# A minibinder on the helix and loops of a DUF4288 protein

The binder covers a mixed surface on a bacterial DUF4288 domain-containing protein: a short helix bearing both hydrophobic and acidic side chains, the loops on either side, and part of a neighbouring strand. The binder itself is helical and 65 residues long. All structures and binding effects described here are computed predictions, and none has been measured.

Target sequence: MGYVPKDARWYLADVVLEHVIEDDRRNLVHVNTHLVEAASPEEAYKKACELGRSSQRRYLNTDHKRVHVKYRGLRELNVIHDDLEDGVELSFEEIVSVPESRLKRWVKPKKELGVFAPRRPRTRGPNYMPLSVMRDLEAAGFTRADLEGRSGRRRSSRSAGHGKRARPRK

Starting binder: MFIFHRVYFKHGEDAIRAIAEVYKDFRKTKDVDSLKESLIQVAKNFGIKKSSADDLIEVAISKFQ

Predicted starting complex, target first:
Amino acid sequence: MGYVPKDARWYLADVVLEHVIEDDRRNLVHVNTHLVEAASPEEAYKKACELGRSSQRRYLNTDHKRVHVKYRGLRELNVIHDDLEDGVELSFEEIVSVPESRLKRWVKPKKELGVFAPRRPRTRGPNYMPLSVMRDLEAAGFTRADLEGRSGRRRSSRSAGHGKRARPRK
Amino acid sequence: MFIFHRVYFKHGEDAIRAIAEVYKDFRKTKDVDSLKESLIQVAKNFGIKKSSADDLIEVAISKFQ
Repeated sequence: MGYVPKDARWYLADVVLEHVIEDDRRNLVHVNTHLVEAASPEEAYKKACELGRSSQRRYLNTDHKRVHVKYRGLRELNVIHDDLEDGVELSFEEIVSVPESRLKRWVKPKKELGVFAPRRPRTRGPNYMPLSVMRDLEAAGFTRADLEGRSGRRRSSRSAGHGKRARPRK
Repeated sequence: MFIFHRVYFKHGEDAIRAIAEVYKDFRKTKDVDSLKESLIQVAKNFGIKKSSADDLIEVAISKFQ
């Protein structure tokens, strides 16, 4: 747990970003896992914190509301014990006394895994889509429907994603 | 739309603006070689990785060609 191999070069850092949106009581939290190259745990920590600090920003969303993205800190910082190559274990979790029914819910059929599952349109989550992105792309010829994905939702309200981090969220 | 959102948060608004300008040019010219060359240059300027640049190229081709 606490020891790091002397030749360790790679770490996983979980960076916590809170999105606070004007006139929406719900905050939106992203926990972003980053791969960090460093020669020591101290260097990894500094680089991970800088990733978090550099992600802070303020902007307007597509409803013209202010969004403030705040770095809250690291949820975790762990070492990867092996070389980065196909099949390398990045992390693990050890859980004791898992009931059978819960275990079965953890294991998904192939079609339900993120890379294979179709994306469901999101119900109205907090709107963190930047207004400037929408305006620039509309000027380039995209429609709002193109940029907001499935248009089955009403245009009056305004805010889809999926792959693991093939997303976050529209 | 994840790609544009991710480009914005990782590389900034200026990156999105540069991409949009390339898309405006492609919409007028339909010149795929110029599109690719321009997006590769934008990617170099902003530190955008090649796979993302390739995705941005495909988005333009899919939308405007």

Each step edits the template, meaning the best design so far. Edited positions always belong to the binder.

## The F142 loop and its surroundings

Step 1 changes M to P at position 1 and K to E at position 63, and predicted affinity decreases sharply. The binder's N-terminus lets go of target L147. On helix 4, E63 still lies against target F142, but a salt bridge to target D146 becomes a meeting of like charges, and the pose shifts. Either edit could contribute, so the starting design remains the template.

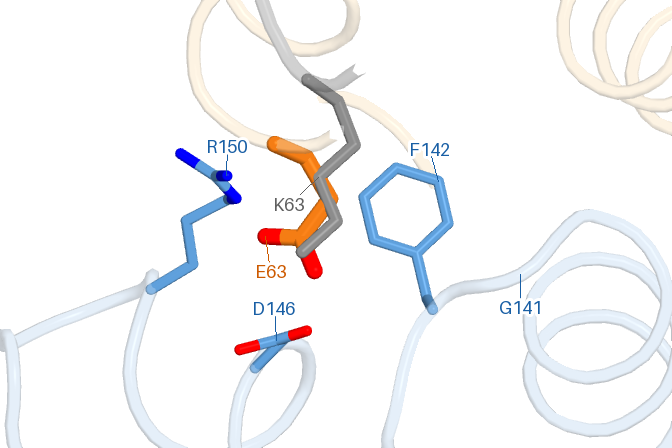
K to E at position 63 near target F142 and D146, with the old side chain gray, the new one orange and target residues blue. Throughout, dashed lines are the polar contacts of just the one model drawn; the description keeps to bonds found in a majority of the models.

Step 2, I to W at position 16, is predicted to be strongly deleterious. The isoleucine, on helix 2, rests against target V133 and D136; with tryptophan, the binder cannot be placed reliably. The indole is probably too bulky for this close approach of helices.

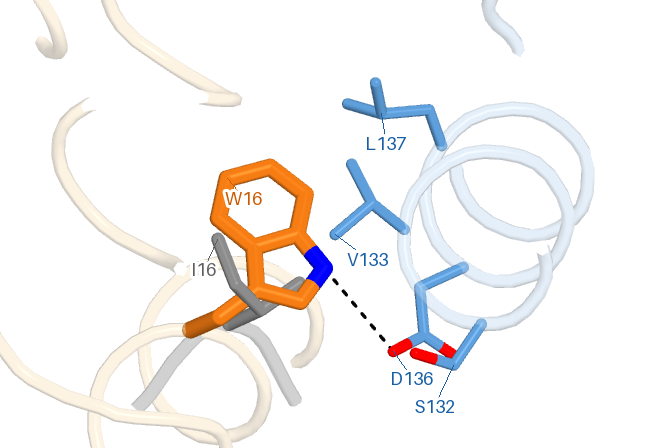
I to W at position 16, with target V133, D136 and L137.

In step 3, S to R at position 62 is predicted to be neutral. Neither side chain on this part of helix 4 holds a contact with the target, so the added charge has no apparent partner there. Serine stays.

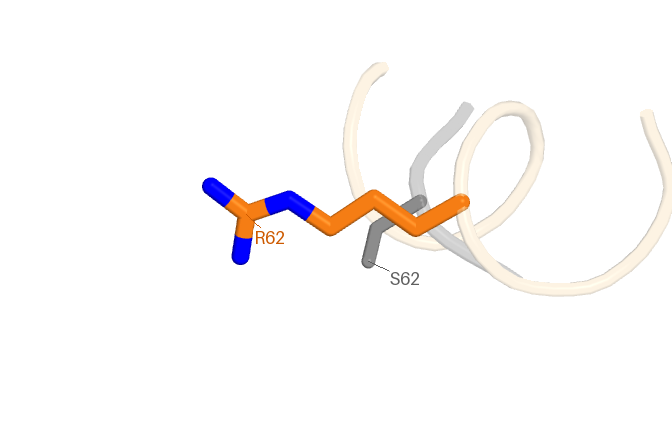
S to R at position 62, with no target residue near enough to draw.

Step 4 changes F to Y at position 2, again leaving predicted affinity about level. The phenylalanine, early in helix 1, touches target R119 and G161, whereas the tyrosine makes no lasting contact. Binder M1 meanwhile reaches target M129. The lost contacts seem dispensable, and the template is unchanged.

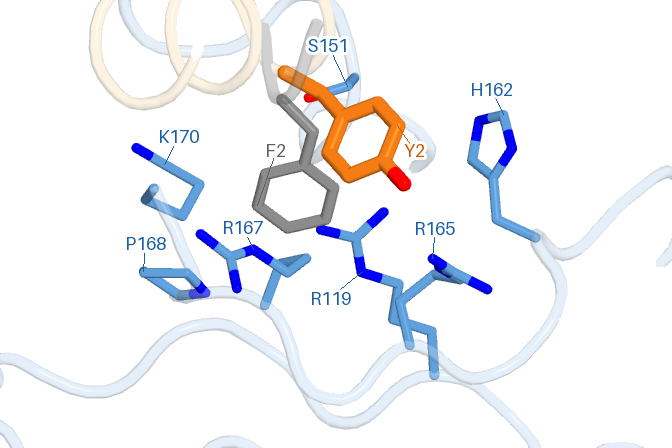
F to Y at position 2, near target R119, H162 and R165.

Step 5 combines V to I at position 59 with K to E at position 63, and predicted affinity decreases. Both helix 4 positions keep their contact with target F142, but the pose moves and glutamate again faces target D146. Repulsion would fit both this step and step 1, although the charge reversal is never tested alone. Neither edit is kept.

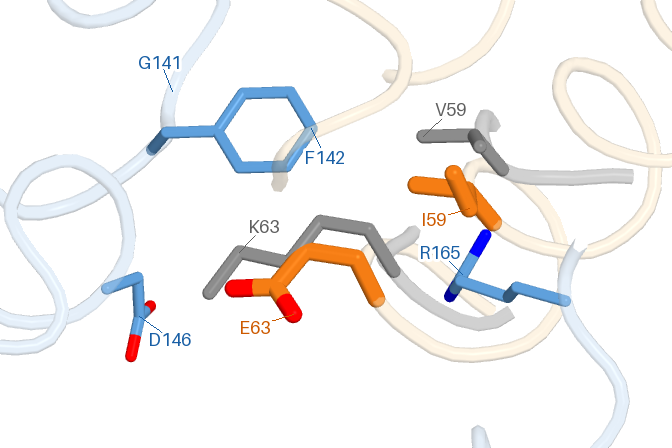
V to I at position 59 and K to E at position 63, beside target F142 and D146.

## The target helix and the binder behind it

Step 6 pairs Y to Q at position 8 with E to Q at position 13, and the combination is predicted to be neutral. On helix 1, Q8 keeps target V133 but loses P130, while binder F9 loses target Y59 and P130. On helix 2, E13 hydrogen-bonds to target S132 but sits near the acidic D136. Q13 bonds to both, including the S132 backbone, and binder R17 forms a salt bridge with D136. Better polar pairing may offset poorer packing; the template stands.

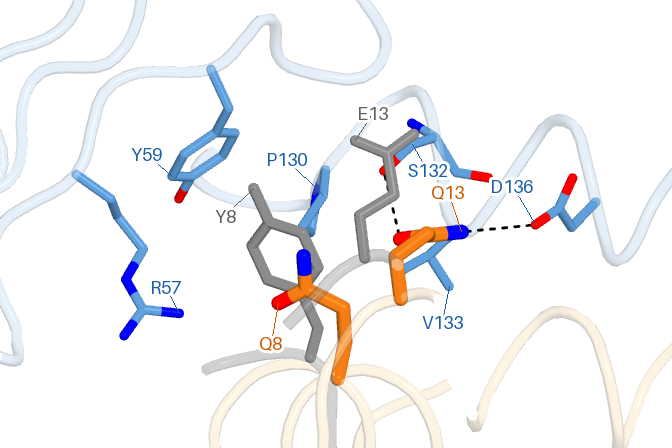
Y to Q at position 8 and E to Q at position 13, with target P130, S132, V133 and D136.

Step 7, F to L at position 4, is predicted to be deleterious. From helix 1, the phenylalanine spans target L137, F142 and L147, while leucine reaches only L137. Hydrophobic character alone seems insufficient without the ring's reach, so F4 stays.

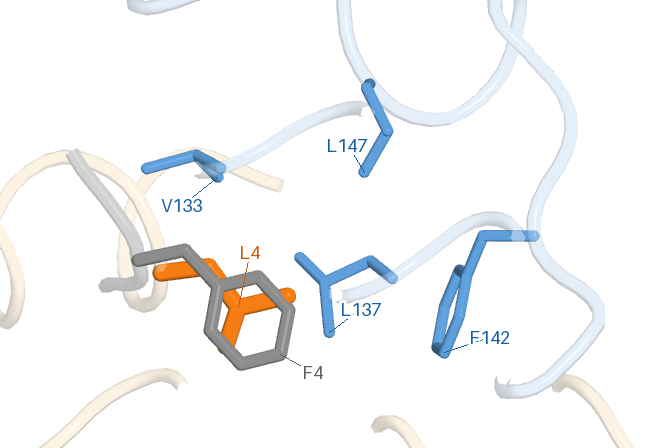
F to L at position 4, among target L137, F142 and L147.

With F to Y at position 46 in step 8, predicted affinity is essentially unchanged. This helix 3 position has no steady contact with the target, with or without the hydroxyl. The edit is not adopted.

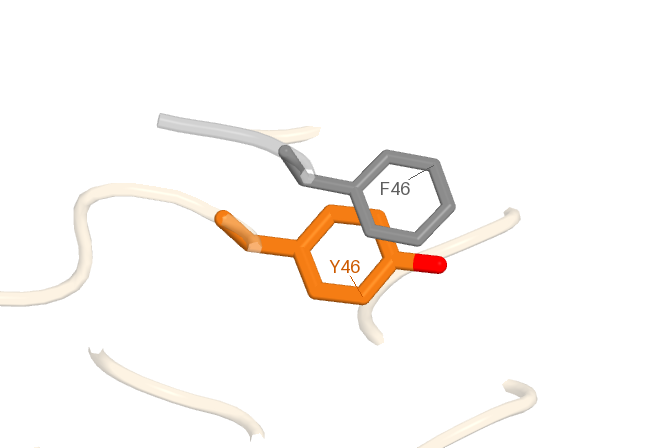
F to Y at position 46, where no target residue is close enough to show.

## The far end of helix 2

Step 9 changes Y to R at position 23, and predicted affinity decreases steeply. The tyrosine lies against target F142, and the arginine variant has no dependable pose. A flexible, charged side chain is probably a poor substitute for a ring on this hydrophobic patch. Y23 stays.

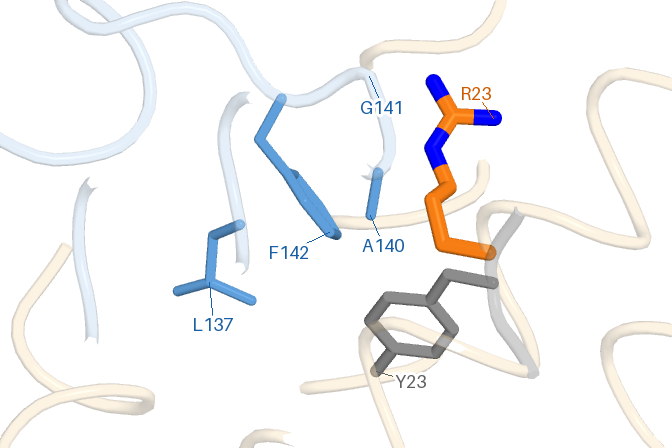
Y to R at position 23, with target L137, A140 and F142.

Step 10, R to Q at position 6 with R to L at position 27, is predicted to be deleterious. R6 only grazes target R165 and R167, and Q6 has no steady partner. R27 hydrogen-bonds to the backbone of target A140, which leucine's side chain cannot do; it merely brushes that residue. The lost bond is the likelier cause, though the edits are not separated, and both are dropped.

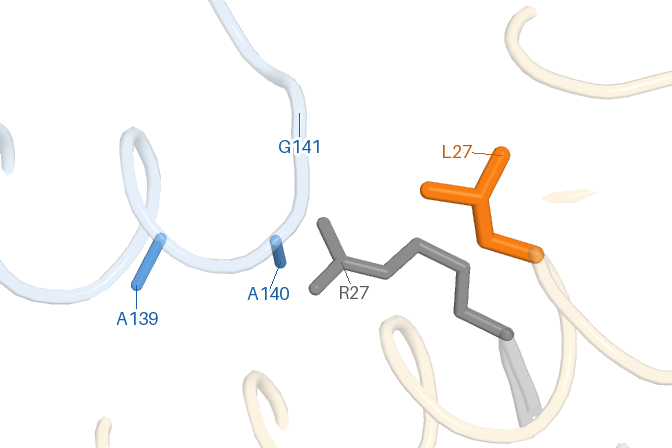
R to L at position 27, next to target A139, A140 and G141.

## The face of helix 1

In step 11, F to L at position 9 and K to I at position 24 together decrease predicted affinity. F9 covers target R57, Y59 and P130, whereas L9 touches Y128 instead. I24 preserves the lysine's packing against target A139 and A140, so suspicion falls mainly on position 9. Neither edit is retained.

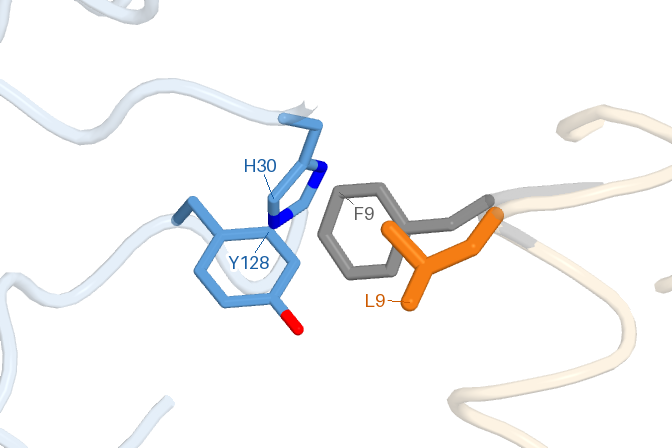
F to L at position 9 near target H30 and Y128, with the old binder superposed on the new pose.

Step 12 changes Y to R at position 8 and F to L at position 9, a pair predicted to be strongly deleterious. R8 keeps the tyrosine's contacts with target P130 and V133 and adds Y59, but brings a positive charge close to target R57. L9 only skims R57. Repulsion may compound the loss of both rings, and the pair is discarded.

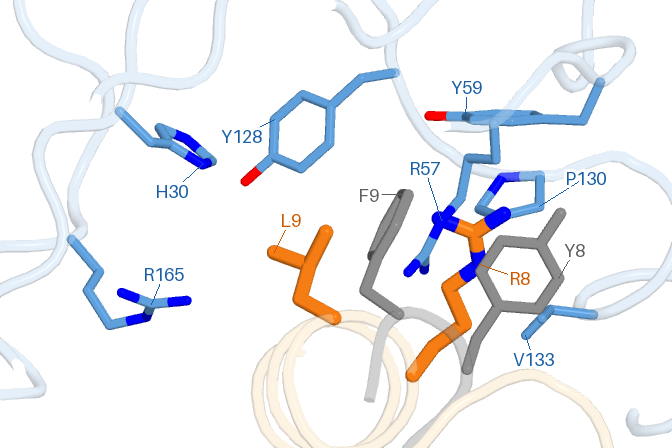
Y to R at position 8 and F to L at position 9, with target R57, Y59, P130 and V133.

Step 13, F to R at position 4, brings a large decrease in predicted affinity. The phenylalanine's place among target L137, F142 and L147 gives way to an uncertain pose. Charge appears to suit this hydrophobic cluster even less than the smaller leucine does, and F4 remains.

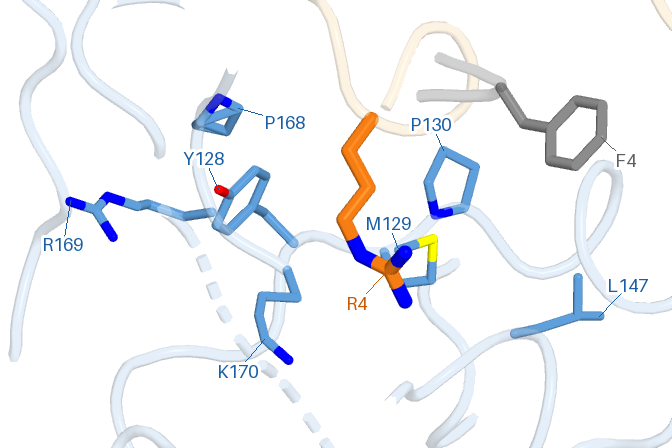
F to R at position 4 near target Y128, M129 and L147, with the variant superposed on the earlier design's pose.

Step 14 makes F to L at position 9 alone, which is predicted to be deleterious. Leucine holds none of the ring's contacts with target R57, Y59 and P130, suggesting that a broad, flat side chain fits here. This edit could account for step 11, while the larger drop in step 12 also implicates R8. The template keeps F9.

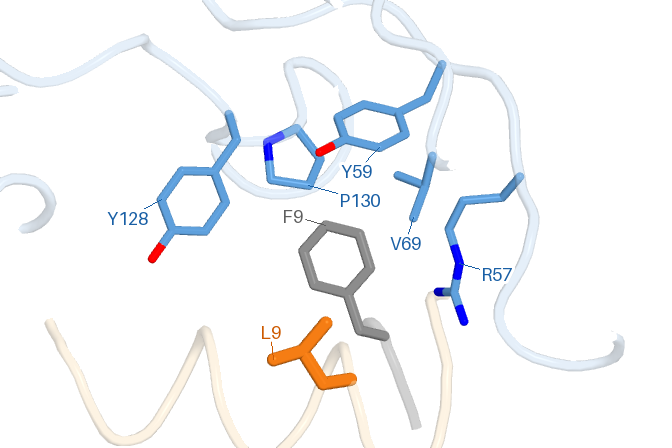
F to L at position 9, with target R57, Y59 and P130.

## Around D136 and V133

Step 15, R to L at position 17, is predicted to be neutral. The helix 2 arginine makes only glancing contact with target D136 in this template, and leucine packs against it. Little seems to depend on that exchange, and R17 stays.

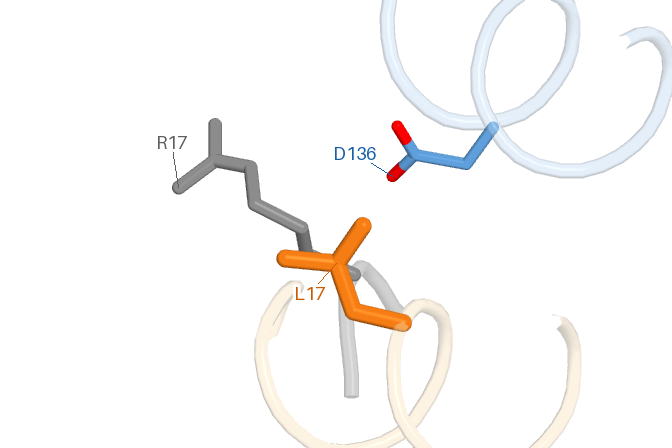
R to L at position 17, beside target D136.

Step 16 combines E to Q at position 13 with I to V at position 16, and predicted affinity increases. Glutamine removes the like-charge pairing with target D136 and hydrogen-bonds to it and to S132, backbone included. The shorter valine keeps target V133 but withdraws from D136, which now forms a salt bridge with binder R17. The pair plausibly gives that acid a more suitable environment, though neither edit can be credited alone. Both enter the template.

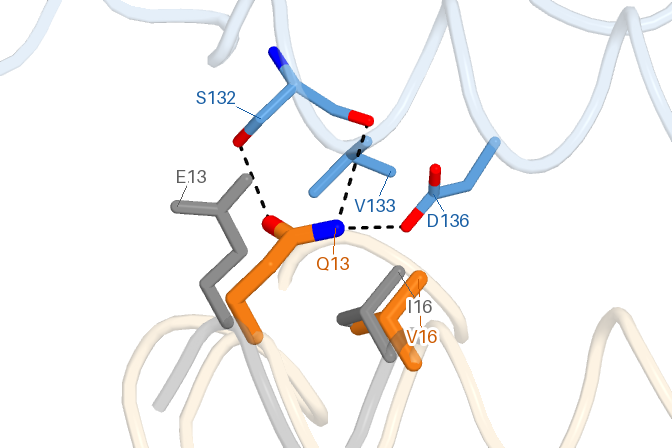
E to Q at position 13 and I to V at position 16, with target S132, V133 and D136.

Step 17 changes Y to W at position 8 and is predicted to be beneficial. The tyrosine in this template touches target R57, P130 and V133; tryptophan keeps these and adds Y59. Binder F9 also gains target L17 and S55, and binder Y23 gains L137, although F4 loses target F142. The larger ring probably fills the space between strand and helix more fully. W8 joins the template.

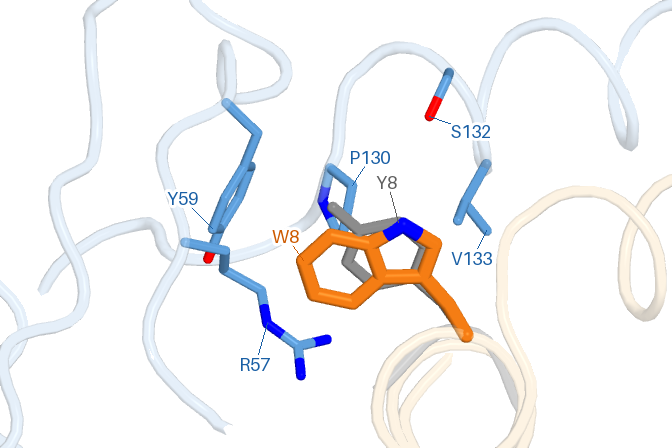
Y to W at position 8, among target R57, Y59, P130 and V133.

Step 18 pairs V to L at position 16 with A to F at position 20, and predicted affinity decreases sharply. L16 still meets target V133, and F20 adds target L137 to alanine's contact with D136. However, the pose shifts: binder F4 and Y23 both lose L137, and binder K24 loses target A139. The extra bulk seems to displace existing packing, and both edits are left out.

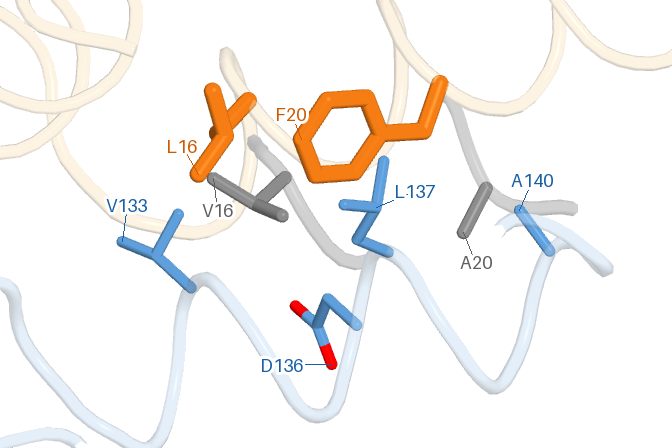
V to L at position 16 and A to F at position 20, with target V133, D136 and L137.

## The whole interface

The best design is the template from step 17, carrying Y to W at position 8, E to Q at position 13 and I to V at position 16. Its interface is modelled with confidence, and its predicted affinity is far above that of the start.

Final binder: MFIFHRVWFKHGQDAVRAIAEVYKDFRKTKDVDSLKESLIQVAKNFGIKKSSADDLIEVAISKFQ

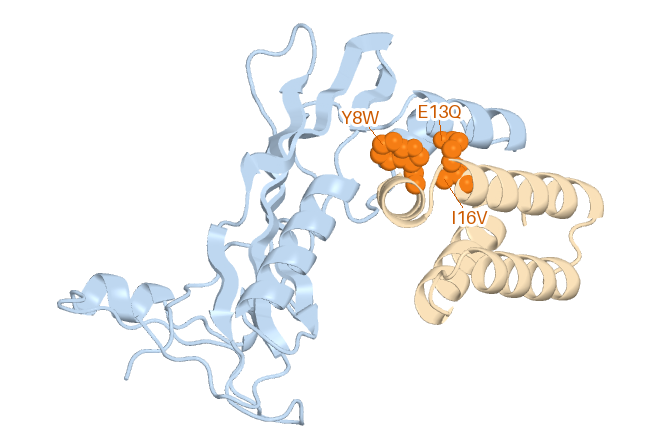
The final complex, with the target pale blue, the binder pale orange and side chains that differ from the start as orange spheres.

The predictions favor aromatic side chains at binder positions 4, 8, 9 and 23: phenylalanine against target L137, tryptophan across R57, Y59, P130 and V133, phenylalanine beside R57, and tyrosine on L137 and F142. Designs with leucine at 4 or 9, or arginine at 4, 8 or 23, all fare worse.

Opposite target S132, V133 and D136, they favor a neutral hydrogen-bonding residue at binder position 13 together with compact side chains at 16 and 20, where bulk is best avoided. On evidence from paired edits, they also favor keeping binder R27 for the backbone of target A140, and binder K63, rather than an acid, facing target D146. Binder positions 2, 17, 46 and 62 appear tolerant of the substitutions tried.